The surface that this antibody Fv covered on coenzyme PQQ synthesis D, a Thermoanaerobacter protein, was made up of a short strand, the loops around it and the neighbouring helices. It offered exposed backbone, a hydrophobic patch and several acidic side chains. Every structure and every effect on binding described here came from a computer prediction of the interface, and none was measured.

Target sequence, possibly one domain of the protein: MEYQIKKDVFIRHEKDLPGENVFIFGGSTEQMYQASKEVYEVIEGIKKGMTIEEIVTELSKVYTNSSEQEIFSGVQEVIKFLIEAGVVETK

Starting heavy and light chains: VH: EVQLVESGGDLVKPGGSLKLSCAASGFTFSKYYMSWVRQTPDKRLEWVATILARGSIIYYPDSVKGRFTISRDNAKNTLYLQMSSLKSEDSAMYYCARNEDMSTGIFDYWGQGTLVTVSA VL: DIVMTQSPSSLTVTAGEKVTMSCTSSQSLYSEKFNKNYLTWYQQKPGQPPKVLIYWASDRASGVPDRFTGSGSGTDFTLTISSVQAEDLAVYYCQNDLHSPITFGGGTKLELK

Folding the sequences together gives this model.
Amino acid sequence: MEYQIKKDVFIRHEKDLPGENVFIFGGSTEQMYQASKEVYEVIEGIKKGMTIEEIVTELSKVYTNSSEQEIFSGVQEVIKFLIEAGVVETK
Amino acid sequence: EVQLVESGGDLVKPGGSLKLSCAASGFTFSKYYMSWVRQTPDKRLEWVATILARGSIIYYPDSVKGRFTISRDNAKNTLYLQMSSLKSEDSAMYYCARNEDMSTGIFDYWGQGTLVTVSA
Amino acid sequence: DIVMTQSPSSLTVTAGEKVTMSCTSSQSLYSEKFNKNYLTWYQQKPGQPPKVLIYWASDRASGVPDRFTGSGSGTDFTLTISSVQAEDLAVYYCQNDLHSPITFGGGTKLELK
Repeated sequence: MEYQIKKDVFIRHEKDLPGENVFIFGGSTEQMYQASKEVYEVIEGIKKGMTIEEIVTELSKVYTNSSEQEIFSGVQEVIKFLIEAGVVETK
Repeated sequence: EVQLVESGGDLVKPGGSLKLSCAASGFTFSKYYMSWVRQTPDKRLEWVATILARGSIIYYPDSVKGRFTISRDNAKNTLYLQMSSLKSEDSAMYYCARNEDMSTGIFDYWGQGTLVTVSA
Repeated sequence: DIVMTQSPSSLTVTAGEKVTMSCTSSQSLYSEKFNKNYLTWYQQKPGQPPKVLIYWASDRASGVPDRFTGSGSGTDFTLTISSVQAEDLAVYYCQNDLHSPITFGGGTKLELK
């Protein structure tokens, strides 16, 4: 239900770069992931202790050309991937 | 029937650029992670890049990081690989591969490949 | 990076013989969370792309004949063909499916006399 970012993970948002300008890596992981701004926003929601439903609600205010179900599916995919990648864990 | 058809392979000089395409059909493209895997002339297989179903996360091995960019257009059912700063060790058959059921590492369908040759 | 080592590099056998080939990884491919060994076997016939043969060390992909058996755990894995057929002429690759970056073994080439 609730998630947190693992403590050995580093996330940088390189605002001056175009495209997938969020970089995710950890102290124990050898893989760097490049991610979209939307993924950064999901991560920031997790850091604030938000649930998936709360994150989707906030993203729906910003991404008005997408349905809530499309946003929910995208957030779900990101969280599932980041758990499997060792970036996010359940509390 | 799942089909993956690569195109765009060519002979290029070192330092050159090339963009590969993969046309997908027979499945819901937007639900699957997609990858590029290459086979070098000595028949070794090397993973090159992966992109999530919605394109939100991408990643690469160190050998191509910074030089290659994977992308997808889900409206056109097409996967891409933009290659730059090409080296002779990038010479290979490049396969488009579908990741099994949101797996990061099982490639259940492969295309026929497109040949890239980097030579002076 | 996880090194995947296959042996032998090639085999020449007569149709009907039993064939065994080995794959060793430099780190364990066993996931305690999912109780699975994350090793995949691929078959590549001449002039064709690779085709998935075995998932999770031992689960045959759809349409793969019973003569193919995957076994092993941790760092040591085996692919066995109980009675080799002419259509089995191929290179067989193992793959680490647990640790990033994804890596493949060098392959075992199966030839028939």

Numbering runs sequentially along each chain, without an antibody numbering scheme. Antibody residues are always marked heavy or light, and all others belong to the target.

In the starting model, heavy CDR-H2 made most of the contacts. Its backbone hydrogen bonded to that of Q34 and S36, heavy R54 formed a salt bridge with E77, and heavy L52, heavy I57 and heavy Y59 gathered around F81. The light chain reached Q31 through CDR-L3. Each round was built on the best design so far and compared with it.

Round 1 tried light H99L, which was predicted to be harmless but no real help. The histidine, in CDR-L3, had no consistent contact with the target, and leucine only grazed S28. A hydrophobic side chain apparently had little to bury itself against here, and the edit was not kept.

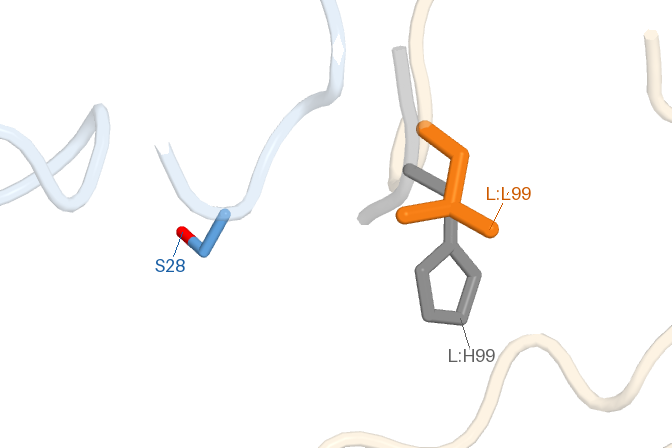
Light H99L near target S28, with the old side chain in gray, the new one in orange and target residues in blue. Here and below, any dashes link polar atoms that lie close in one sampled model; the text counts only contacts that most of the models share.

Round 2 made the neighbouring edit, light S100G, and came out ahead in the prediction. Serine had hydrogen bonded to Q31, whereas glycine formed a backbone-to-backbone hydrogen bond with T29. Having no side chain and more freedom in its backbone angles, glycine may have let CDR-L3 settle closer to this target loop. This became the best design so far.

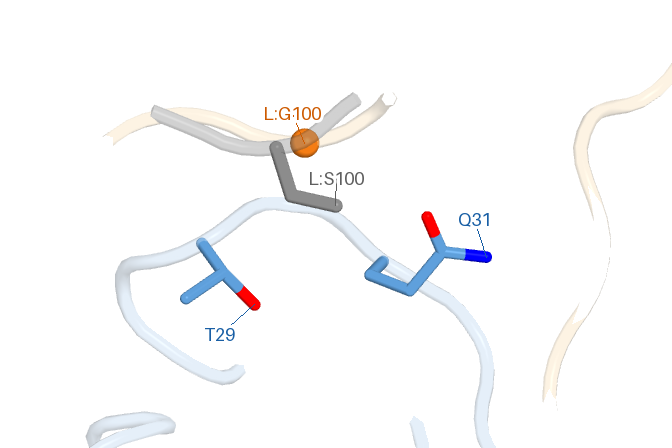
Light S100G with target T29 and Q31.

In round 3, heavy L52N brought a predicted loss. Leucine at this CDR-H2 position had rested against E77 and F81, while asparagine missed F81 and only brushed E77. Heavy R54 also lost touch with S73, and heavy I57 with L82. A polar amide is a poor replacement for leucine beside a phenyl ring, and the swap seems to have loosened the surrounding loop too. Leucine stayed.

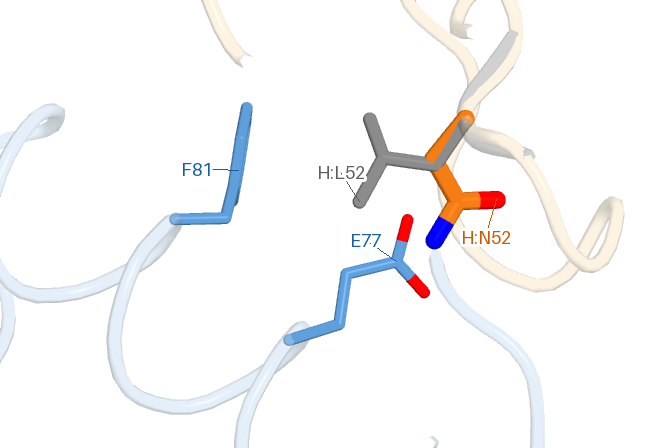
Heavy L52N with target E77 and F81.

Round 4 combined heavy R54L with heavy I58T and scored below the best design so far. Arginine had lain along S73 and G74 and paired with the charge of E77, but leucine made only glancing contact with G74 and E77. At heavy position 58, threonine kept the backbone bond to Q34 and traded isoleucine's packing against E20 and Q34 for a hydrogen bond to E20. The missing salt bridge was a plausible cause, although the two edits could not be separated. Neither was kept.

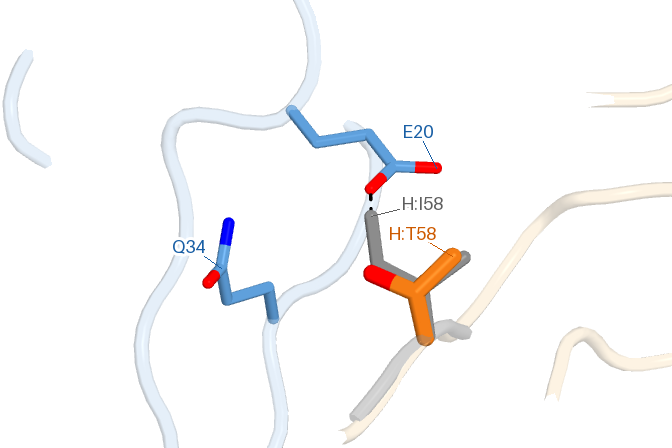
Heavy I58T with target E20 and Q34.

Round 5 paired heavy G55H with heavy S56N, for a large predicted loss. Histidine, like the glycine before it, only skimmed E20. Asparagine preserved serine's backbone bond to S36 and added contact with V39. Elsewhere, heavy R54 gained a hydrogen bond to the E70 backbone but left S73, and heavy I57 left L82. These shifts hardly accounted for so large a drop. The CDR-H2 turn may have needed glycine's flexibility, or a polar asparagine may have sat poorly beside V39. Both edits were dropped.

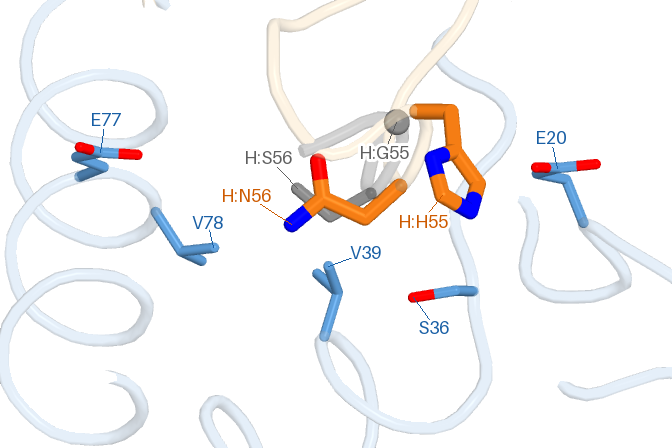
Heavy S56N and heavy G55H with target E20, S36, V39, E77 and V78.

Heavy Y33F and light G100I, tested together in round 6, came out far behind in the prediction. The CDR-H1 tyrosine had touched both E77 and F81, and phenylalanine retained only E77. In CDR-L3, isoleucine gave up the T29 bond, instead leaning on Q31 and target Y33 and hydrogen bonding to Q31 through backbone. The backbone bond from heavy A53 to E77 disappeared, as did the contact of heavy Y59 with Q31. Either edit could have shifted the fit, and the pair was discarded.

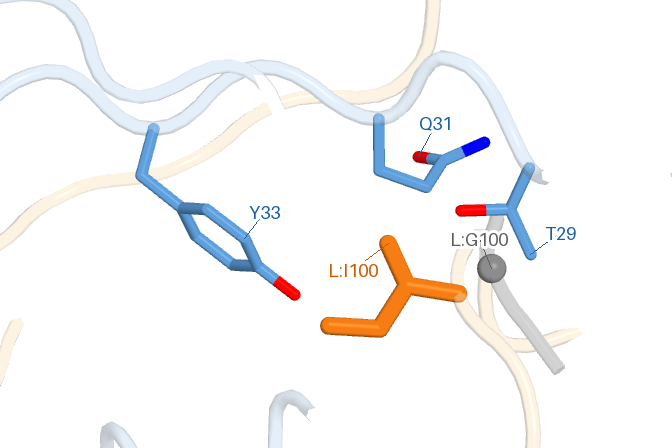
Light G100I with target T29, Q31 and Y33.

Round 7 introduced heavy S56L and heavy M102I, and the result was a predicted gain. Leucine held the same S36 backbone bond as serine while extending to E38 and V78. In CDR-H3, methionine had touched E77, but isoleucine found no regular partner. Heavy Y60 picked up Q34, and heavy I57 let go of V39. Covering the hydrophobic V78 with leucine looked the likelier source of the gain, though neither edit was tested alone. Both were carried forward in the new best design so far.

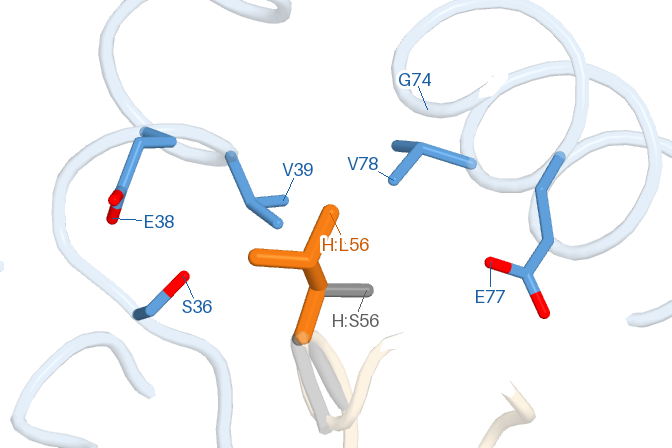
Heavy S56L with target S36, E38, V39, G74, E77 and V78.

Heavy S103A, in round 8, left the prediction essentially unchanged. Neither serine nor alanine at this CDR-H3 position made lasting contact with the target, so removing the hydroxyl presumably cost the interface nothing. The serine was retained.

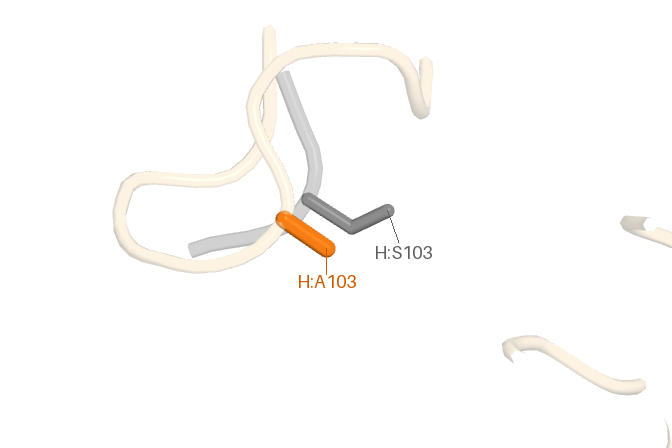
Heavy S103A, with no target residue near enough to be drawn.

Round 9 put in heavy G55V and heavy I57V and scored far below the best design so far. Beforehand, the glycine had been just within reach of E20, and the isoleucine had nestled against target Y33, F81 and L82. The variant could not be placed reliably on the target, so its contacts were unknown. Valine could have strained the turn at heavy position 55, left a gap in the hydrophobic patch at heavy position 57, or both. Neither edit went forward.

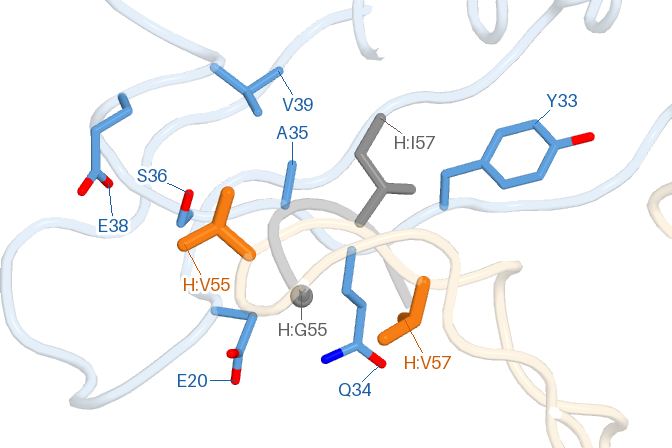
Heavy I57V and heavy G55V, laid onto the earlier design's pose, with target E20, Y33, Q34, A35, S36, E38 and V39.

In round 10, heavy R54H was predicted to be harmful. Histidine still lay against S73, G74 and E77 and even hydrogen bonded to S73 and E77, while heavy L56 gained contact with G74. The salt bridge, however, was gone. Histidine is mostly uncharged at neutral pH, and its hydrogen bonds apparently did not make up for the lost charge pair. Arginine remained.

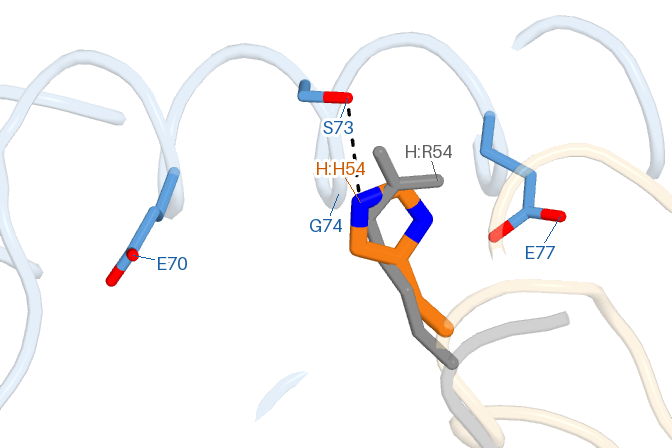
Heavy R54H with target E70, S73, G74 and E77.

Round 11 tested heavy R54Y, which was expected to hurt binding badly. Tyrosine covered the same stretch of helix as arginine and had a backbone hydrogen bond to E77, but no salt bridge. Together with the leucine and histidine variants, this suggested that the positive charge mattered more than simply covering the surface. The contacts did not show why tyrosine's drop was so steep. The edit was rejected.

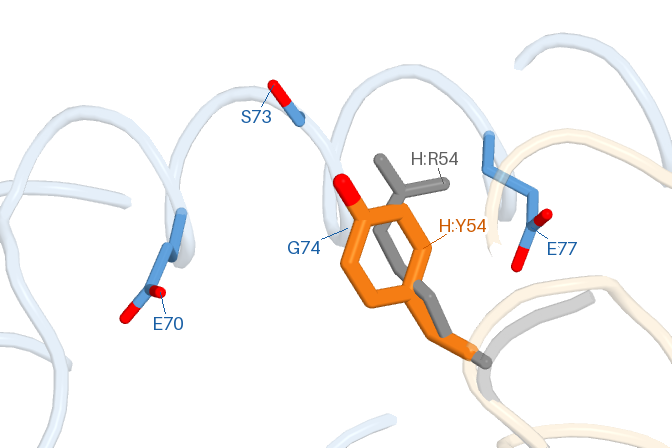
Heavy R54Y with target E70, S73, G74 and E77.

Round 12 joined light K33M to light G100V and fell well behind in the prediction. The CDR-L1 lysine had only fleeting contact with I83, and methionine had no steady partner. Valine pressed against Q31 and lost glycine's bond to T29. Heavy Y59 came away from Q31 and heavy Y60 from Q34, although heavy L56 gained G74. The echo of round 6 suggested that a branched side chain at light position 100 crowded the Q31 loop, but both rounds included a second edit. Neither of these edits was adopted.

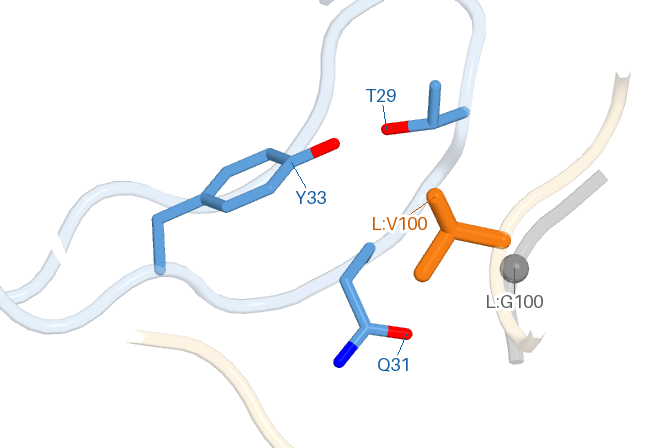
Light G100V with target T29, Q31 and Y33.

Light F34H, in round 13, was neutral in the prediction. The CDR-L1 phenylalanine had made no persistent contact, and histidine formed a hydrogen bond with E84. Meanwhile, light G100 lost its bond to T29 and heavy Y60 its contact with Q34. The new bond may have been offset by these losses, or been worth little at the rim of the interface. The best design so far stood.

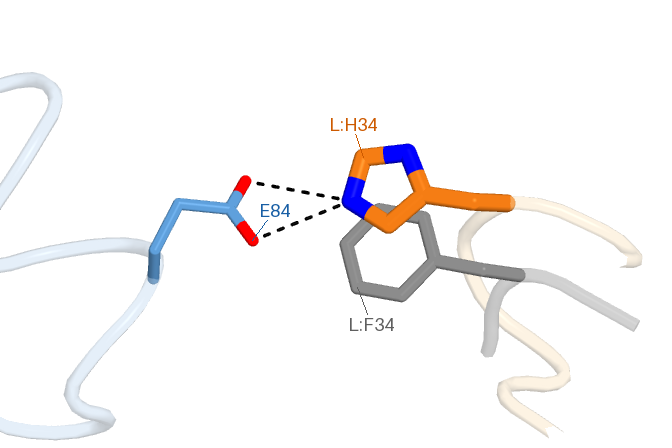
Light F34H with target E84.

Round 14 tried heavy I58L and scored about level with the best design so far. Leucine reproduced isoleucine's contacts with E20 and Q34, including the backbone bond to Q34, and only the contact of heavy Y60 with Q34 was lost. Either branching pattern seemed to fit along the strand, and isoleucine was left in place.

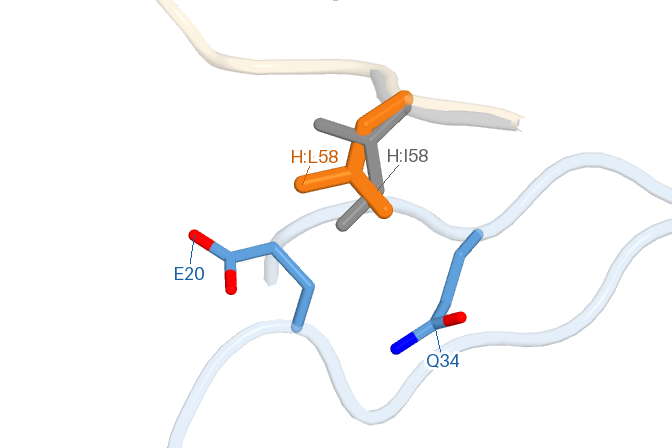
Heavy I58L with target E20 and Q34.

The reverse swap in round 15, heavy L56I, produced a large predicted loss. Isoleucine kept the S36 bond and the V78 contact but touched V39 in place of E38. Next door, heavy I57 regained V39 and lost L82. Isoleucine branches closer to the backbone than leucine does, which may have nudged the loop out of its seat. Leucine was kept.

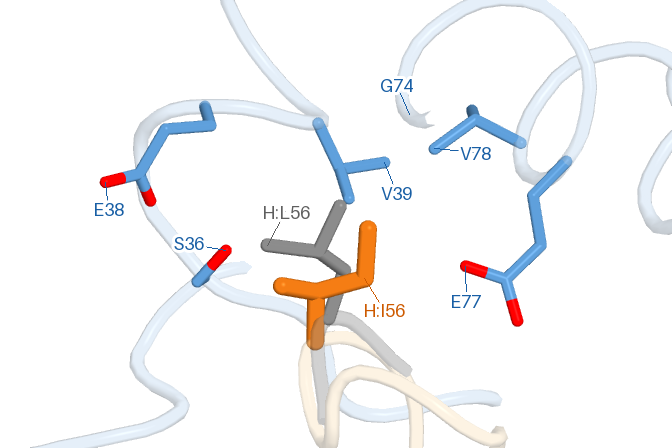
Heavy L56I with target S36, E38, V39, G74, E77 and V78.

The best design overall was therefore the one from round 7, carrying light S100G, heavy S56L and heavy M102I. It scored far above the start, and its interface was predicted with confidence.

Final heavy and light chains: VH: EVQLVESGGDLVKPGGSLKLSCAASGFTFSKYYMSWVRQTPDKRLEWVATILARGLIIYYPDSVKGRFTISRDNAKNTLYLQMSSLKSEDSAMYYCARNEDISTGIFDYWGQGTLVTVSA VL: DIVMTQSPSSLTVTAGEKVTMSCTSSQSLYSEKFNKNYLTWYQQKPGQPPKVLIYWASDRASGVPDRFTGSGSGTDFTLTISSVQAEDLAVYYCQNDLHGPITFGGGTKLELK

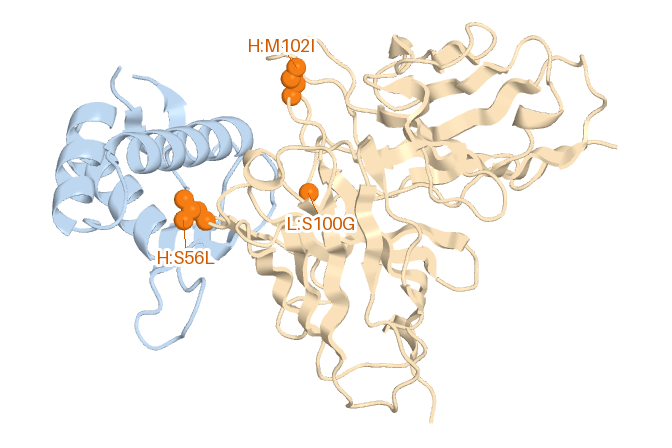
The whole final complex, with the target in pale blue, the antibody in pale orange and the side chains that differ from the start as orange spheres.

Against this target, the predictions favored a CDR-H2 that bonded to the backbone of Q34 and S36, set a positive charge beside E77 and covered the patch around target Y33, V78, F81 and L82. That meant arginine at heavy position 54 and leucine at heavy positions 52 and 56, with heavy I57, heavy Y59 and heavy Y33 completing the cover of F81. Heavy position 58 accepted isoleucine or leucine. On the light chain, glycine at position 100 was preferred, bonding to the T29 backbone.

The predictions argued against an uncharged residue at heavy position 54, asparagine at heavy position 52 and isoleucine at heavy position 56. Replacing heavy G55 or putting a branched residue at light position 100 also went with large predicted losses, though always alongside another edit. The edits tried at the margins, at light positions 34 and 99 and heavy position 103, made little predicted difference.